The target is DNA-directed RNA polymerase subunit H from an unclassified member of Candidatus Micrarchaeota.

Target sequence: MVGKGFKHFLLPRVELEKNPEAILKKLKLDSVKRLPRVKAEDPSLEGIECKPGDMVRVENKNPVTGLKEEYYRVVVE

Starting minibinder sequence: SNPLDDWDADLARIENAKSEKELSRAASAAIQSVRDKFPGEEAVILGFREDMRRLVERLLADGKRRRLGELLEKHWIEFAASQ

A model of the two together, with the target as the first chain:
């Protein structure tokens, strides 16, 4: 169950990244290990088939500027 | 050193802060550290900013630490506004 305070802030949209190697090249990173992490049991990953080592793409809306933002995380245990 | 290990340590310092002064110093230092390490890398910085947002939410949900969560949220808003 999502906590009451969490409704203030919509859950981000999360998708499994189909081509993580292309993203690593774009970001100039040599490994997914350099990415910010997200635990496999994180509520934002509900409904997504993923495992440790997978890259996910997160879409968010900046609540201060109203602009859409996109960033990447690596799934960890 | 690995920037992600540094960031985990920074978040732990913020989470373990016992006073508003200690929290403000830890939050300001963590934000500055990320900007220094990833100048102009907005897609990477956004991930770290959202890690801090998750900590804000955790503190706000914890009744004993709610005031610290509110203070961290102010730092987070400034972080988000500067991007």
């Amino acid at each position: 169950m999502v906590g009451k305070g969490f409704k203030h802030f919509l859950l981000p949209r999360v998708e499994l990244e189909k081509n993580p190697e292309a993203i690593l090249k774009k970001l100039k990173l040599d490994s997914v290990k350099r990415l910010p992490r997200v635990k496999a049991e994180d509520p934002s990953l509900e409904g997504i088939e993923c495992k440790p080592g997978d890259m996910v793409r997160v879409e968010n809306k900046n609540p201060v500027t109203g602009l859409k933002e996109e960033y990447y995380r690596v799934v960890v245990e | 050193s690995n920037p992600l290990d540094d960031w985990d340590a920074d978040l732990a310092r913020i989470e373990n802060a016992k006073s508003e002064k200690e929290l403000s110093r830890a939050a300001s230092a963590a934000i500055q550290s990320v900007r220094d390490k990833f100048p102009g890398e907005e897609a990477v910085i956004l991930g770290f900013r959202e890690d801090m947002r998750r900590l804000v939410e955790r503190l706000l949900a914890d009744g004993k630490r709610r005031r610290l969560g509110e203070l961290l949220e102010k730092h987070w808003i400034e972080f988000a506004a500067s991007q």

All structures and binding effects described here are computed predictions, not measurements.

## E50Q in helix 3

Does the binder's Glu50 need its charge? E50Q ranks about level with the starting design, which remains the current lead. Like the glutamate, Gln50 hydrogen-bonds to the target's Asn60 and rests against its Tyr71, and it adds a hydrogen bond to target Glu69. The binder also shifts, gaining contacts with the target's Arg34 and Leu27 and losing a hydrogen bond to its Asn62, with no net benefit.

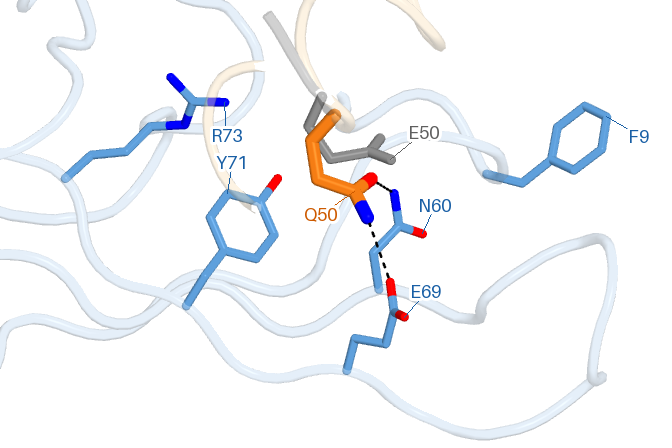
E50Q beside target Asn60, Glu69 and Tyr71, with the old side chain in gray, the new one in orange and target residues in blue. Only one of the repeated predictions is pictured each time, with dashes for its possible hydrogen bonds; the text counts only contacts that most of the models share.

## A81I in helix 4

What does a larger hydrophobic side chain do at binder position 81? A81I leaves predicted affinity essentially unchanged and is set aside. Alanine already touches the target's Val64, and isoleucine reaches no additional partner. Next door, the binder's Ala80 loses its backbone hydrogen bond to target Asn62.

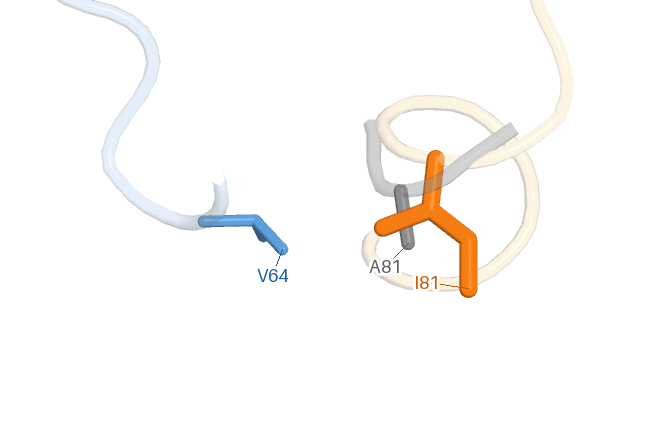
A81I next to the target's Val64.

## E50R in helix 3

What if the charge at binder position 50 is reversed? The E50R mutant ranks worse and is dropped. Glutamate engages the target's Asn60 and Tyr71, but with arginine the binder cannot be placed reliably, so there are no new contacts to compare. The long, positive side chain may simply fit this site poorly.

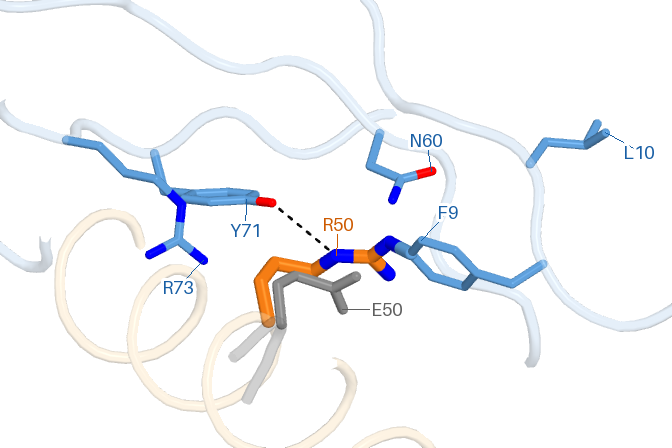
E50R with target Asn60, Tyr71 and Arg73.

## E73M in helix 4

Does trading the binder's Glu73 for methionine matter? E73M is neutral in silico, so the current lead stays. Neither side chain makes lasting contact with the target. The binder shifts, bringing its Glu41 to target Arg34 and its Ala43 to target Leu27, but the ranking does not follow.

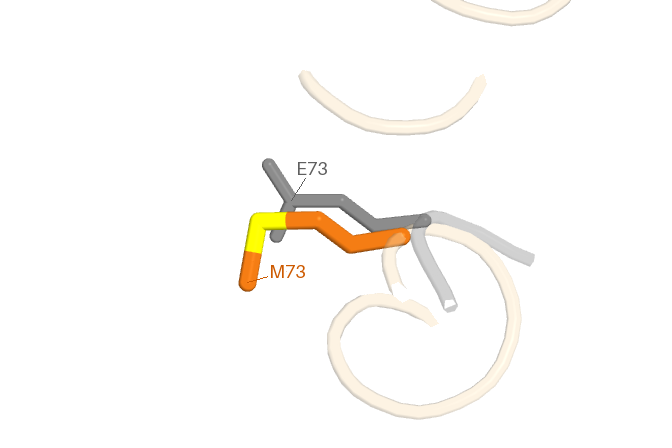
E73M, with no target residue near enough to be drawn.

## F48N in helix 3

How does a small polar residue compare with the binder's Phe48? F48N ranks about the same and is not kept. Phenylalanine only grazes the target's Pro36, whereas asparagine lies against target Leu27 and Tyr71 and hydrogen-bonds to the backbone of Tyr72. These contacts come with a different binding orientation, so they cannot be read as simple additions to the old interface.

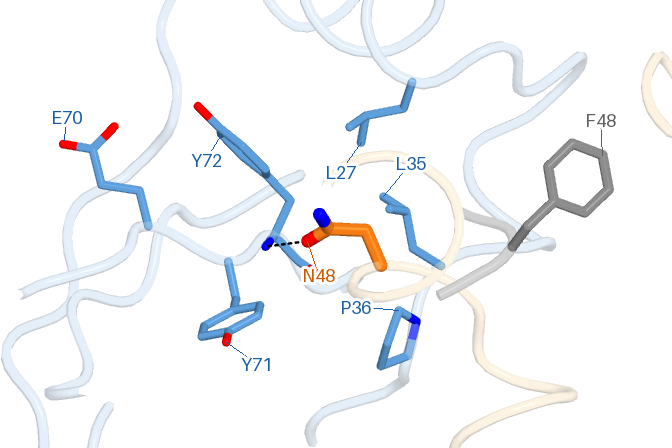
F48N near target Leu27, Pro36, Tyr71 and Tyr72, with the old binder laid onto the new pose.

## E50H in helix 3

What does a polar ring do in place of the binder's Glu50? E50H brings no clear predicted gain or loss, and glutamate stays. The hydrogen bond to target Asn60 gives way to one with Glu69, while the ring leans on Asn60 and Tyr71. As with glutamine, the site seems to tolerate a mid-sized polar residue without a negative charge.

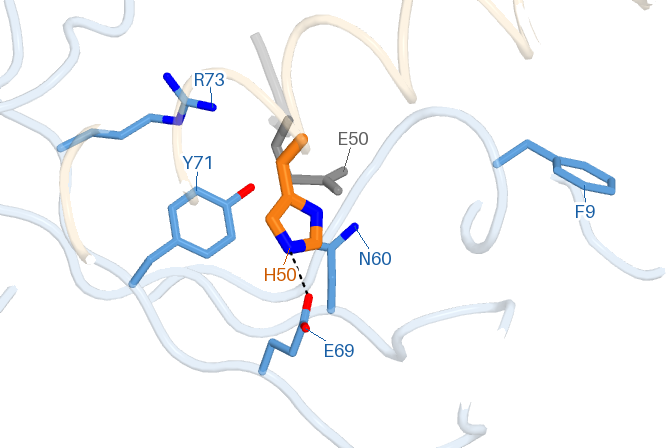
E50H among the target's Asn60, Glu69 and Tyr71.

## D5P in the N-terminal loop

What happens when proline replaces the binder's Asp5? D5P gives a large predicted gain and becomes the current lead. Aspartate forms a salt bridge with target Arg37, while proline settles against the target's Arg34, Leu35 and Pro36. The binder shifts, and its Asn2 and Pro3 gain backbone hydrogen bonds to Arg34.

Proline restricts the backbone and offers a nonpolar ring, so it may hold the loop in a shape that suits this stretch of target. That apparently outweighs the losses, which also include the binder's Asp8 salt bridge to Arg37, its Leu46 contact with target Glu69 and its Ala80 hydrogen bond to target Asn62.

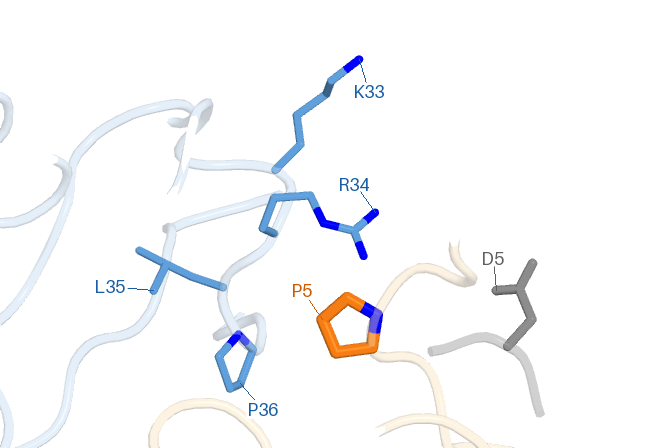
D5P beside target Arg34, Leu35 and Pro36, with the old binder laid onto the new pose.

## E50D in helix 3

Does the length of the acid at binder position 50 matter? Predicted affinity is higher with E50D, which joins D5P in the current lead. Aspartate keeps the hydrogen bond to target Asn60 and the packing against Tyr71, and now hydrogen-bonds to Tyr71 as well. Being one carbon shorter probably places the carboxylate where both the amide and the tyrosine hydroxyl can reach it.

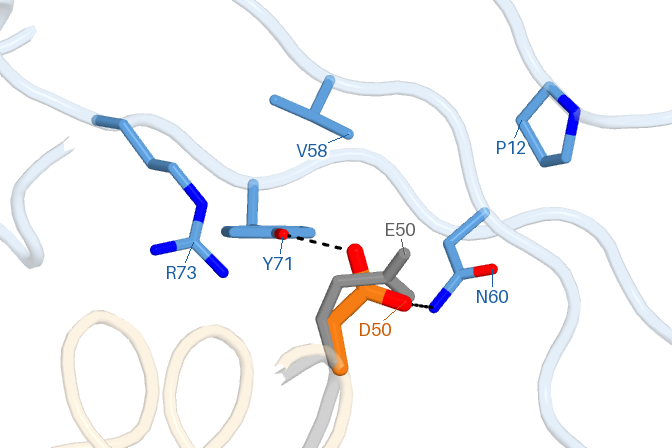
E50D with target Val58, Asn60, Tyr71 and Arg73.

## A43Q in helix 3

What comes of extending the binder's Ala43 to glutamine? A43Q outperforms the current lead in silico and is carried forward. Alanine hardly reaches the target's Leu27 and Pro36. Glutamine lies against target Leu27, Leu35 and Tyr71 and hydrogen-bonds to the backbone of Tyr72, so it plausibly fills spare room while satisfying its polar tip.

Other changes may contribute. The binder's Glu41 gains a salt bridge to target Arg34 and its Arg49 meets target Pro63. Meanwhile, binder Leu4 moves from target Lys33 and Arg34 to Arg37, and binder Asn2 loses its hydrogen bond to Arg34.

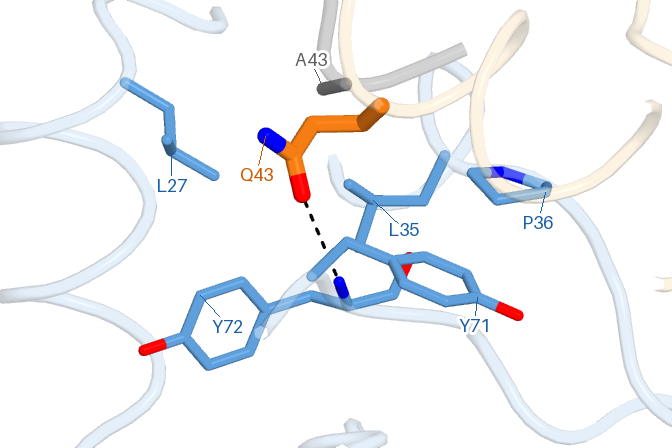
A43Q among target Leu27, Leu35, Tyr71 and Tyr72.

## D50P in helix 3

How does proline fare at binder position 50? D50P produces a large predicted loss, so Asp50 stays. Proline's side chain cannot make aspartate's hydrogen bonds to target Asn60 and Tyr71, and no trustworthy binding arrangement emerges. It also lacks the backbone NH that a helix relies on, so distortion of helix 3 is a likely further cost.

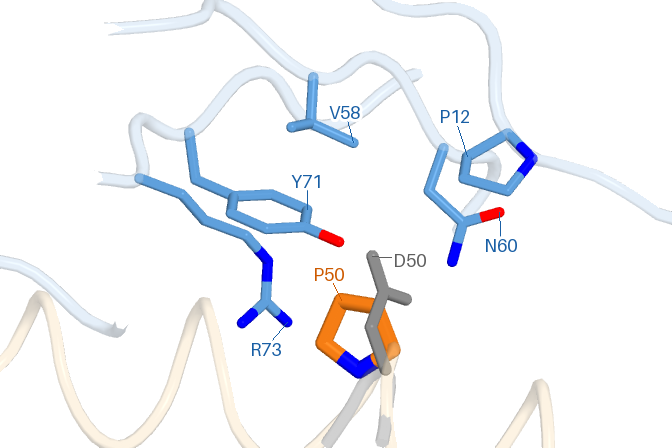
D50P near the target's Val58, Asn60 and Tyr71.

## R54E in helix 3

What does reversing the charge of the binder's Arg54 do? R54E makes little difference to the ranking, and the current lead is unchanged. Arginine forms a salt bridge with target Asp42, while glutamate finds no consistent partner. The bridge seems to contribute little, as is often true when water competes for the charges.

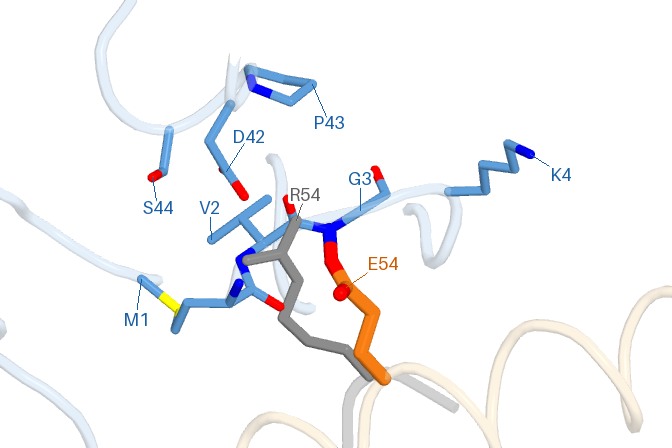
R54E with target Asp42, Pro43 and Ser44.

## W76M in helix 4

Does binder position 76 need an aromatic ring? W76M is expected neither to help nor to hurt, and it is not adopted. Methionine rests on the target's Pro63 just as tryptophan does, which suggests that a smaller nonpolar surface is enough for this contact.

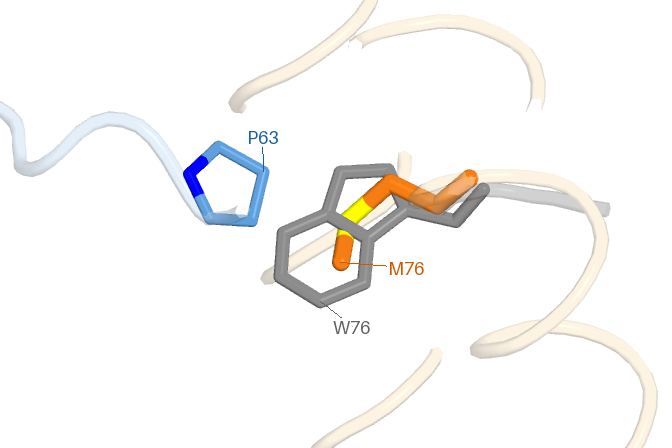
W76M next to the target's Pro63.

## R49W in helix 3

What if tryptophan takes the place of the binder's Arg49? The R49W mutant underperforms in silico and is discarded. Arginine both touches target Pro63 and forms a salt bridge with Glu69. Tryptophan contacts the target's Asn62 and Pro63 but cannot pair with the acid, which may explain the drop.

Elsewhere, the binder's Leu4 and Ala80 lose their contacts with target Arg37 and Pro63. New salt bridges from binder Asp6 and Asp8 to target Arg37 and Lys39 do not make up the difference.

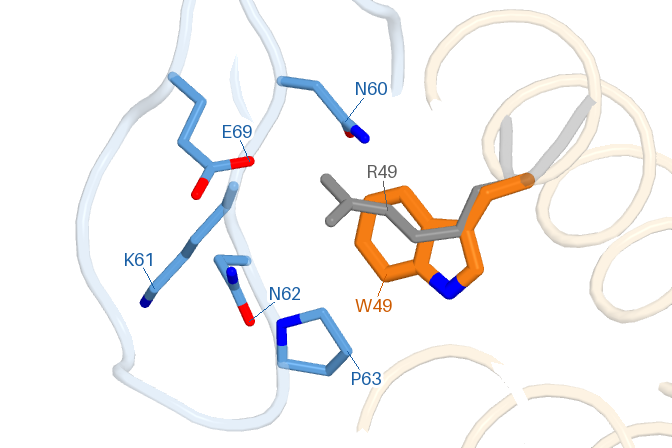
R49W beside target Asn62, Pro63 and Glu69.

## L4I in the N-terminal loop

Does side-chain branching matter at the binder's Leu4? L4I ranks on a par with the current lead, which keeps its leucine. Both isomers lie against the target's Arg37, and an added contact between binder Asn2 and target Arg34 brings no evident advantage.

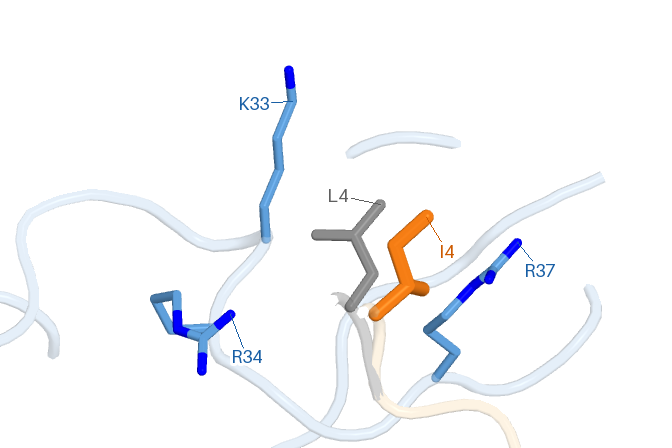
L4I with target Lys33, Arg34 and Arg37.

## L4Q in the N-terminal loop

How does a polar side chain do at the same position? Predicted affinity holds steady with L4Q, and leucine again stays. Glutamine takes over the contact with target Arg37, so this spot does not appear to require a strongly hydrophobic residue.

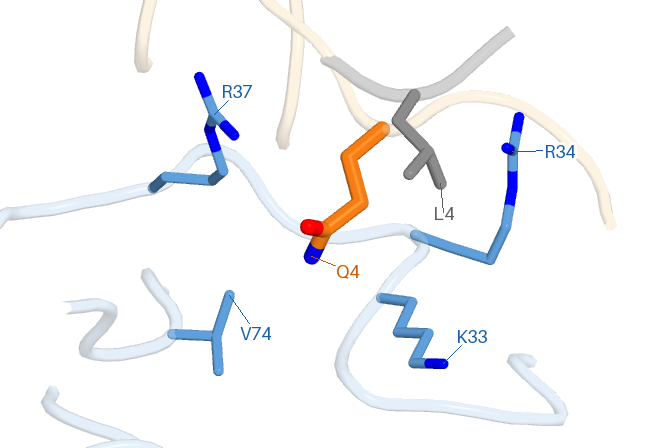
L4Q near the target's Lys33, Arg34 and Arg37.

## V44Y in helix 3

What does enlarging the binder's Val44 to tyrosine do? V44Y ranks far worse and is rejected. Valine only brushes the target's Arg34 and Pro36, whereas tyrosine presses against both and hydrogen-bonds to the Arg34 backbone.

The surroundings rearrange, however. The binder's Pro3 and Glu41 lose their hydrogen bond and salt bridge to Arg34, and its Leu4 leaves target Arg37 for Arg34. Binder Asn2 and Gln43 pick up contacts too, but the bulky ring probably disturbs a more favorable arrangement than it creates.

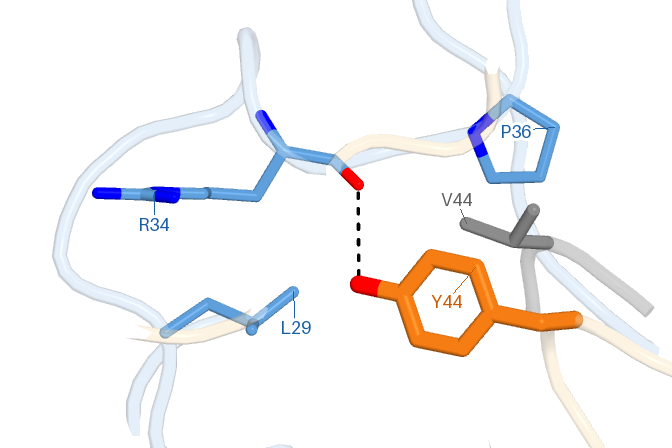
V44Y beside target Leu29, Arg34 and Pro36.

## The best design and what the target favors

The best design of the series is D5P/A43Q/E50D. It ranks far better than the start, and its interface is predicted with confidence.

Final sequence: SNPLPDWDADLARIENAKSEKELSRAASAAIQSVRDKFPGEEQVILGFRDDMRRLVERLLADGKRRRLGELLEKHWIEFAASQ

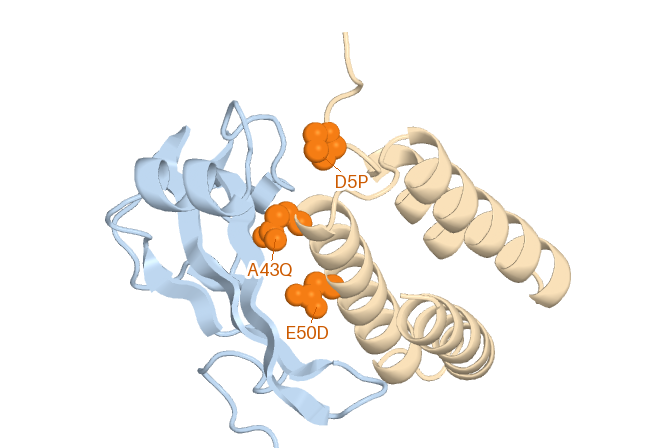
The whole final complex, with the target in pale blue, the binder in pale orange and the side chains that differ from the start as orange spheres.

The predictions favor a binder that holds this target with its N-terminal loop and helix 3. In the loop, they prefer proline at position 5, against the target's surface around Leu35. In the helix, they prefer glutamine at 43, long enough to reach target Leu27, Leu35 and Tyr71 and able to bond to the Tyr72 backbone. Position 50 does best with a short acid that hydrogen-bonds to target Asn60 and Tyr71, and arginine at 49, paired with target Glu69, is worth keeping.

Binder positions 4, 48, 54, 73, 76 and 81 tolerate the swaps tried without benefiting from them. The predictions argue against arginine or proline at 50, tryptophan at 49 and tyrosine at 44, where the smaller valine leaves the contacts around target Arg34 intact. On this surface, a swap's new contacts are best judged alongside those it displaces.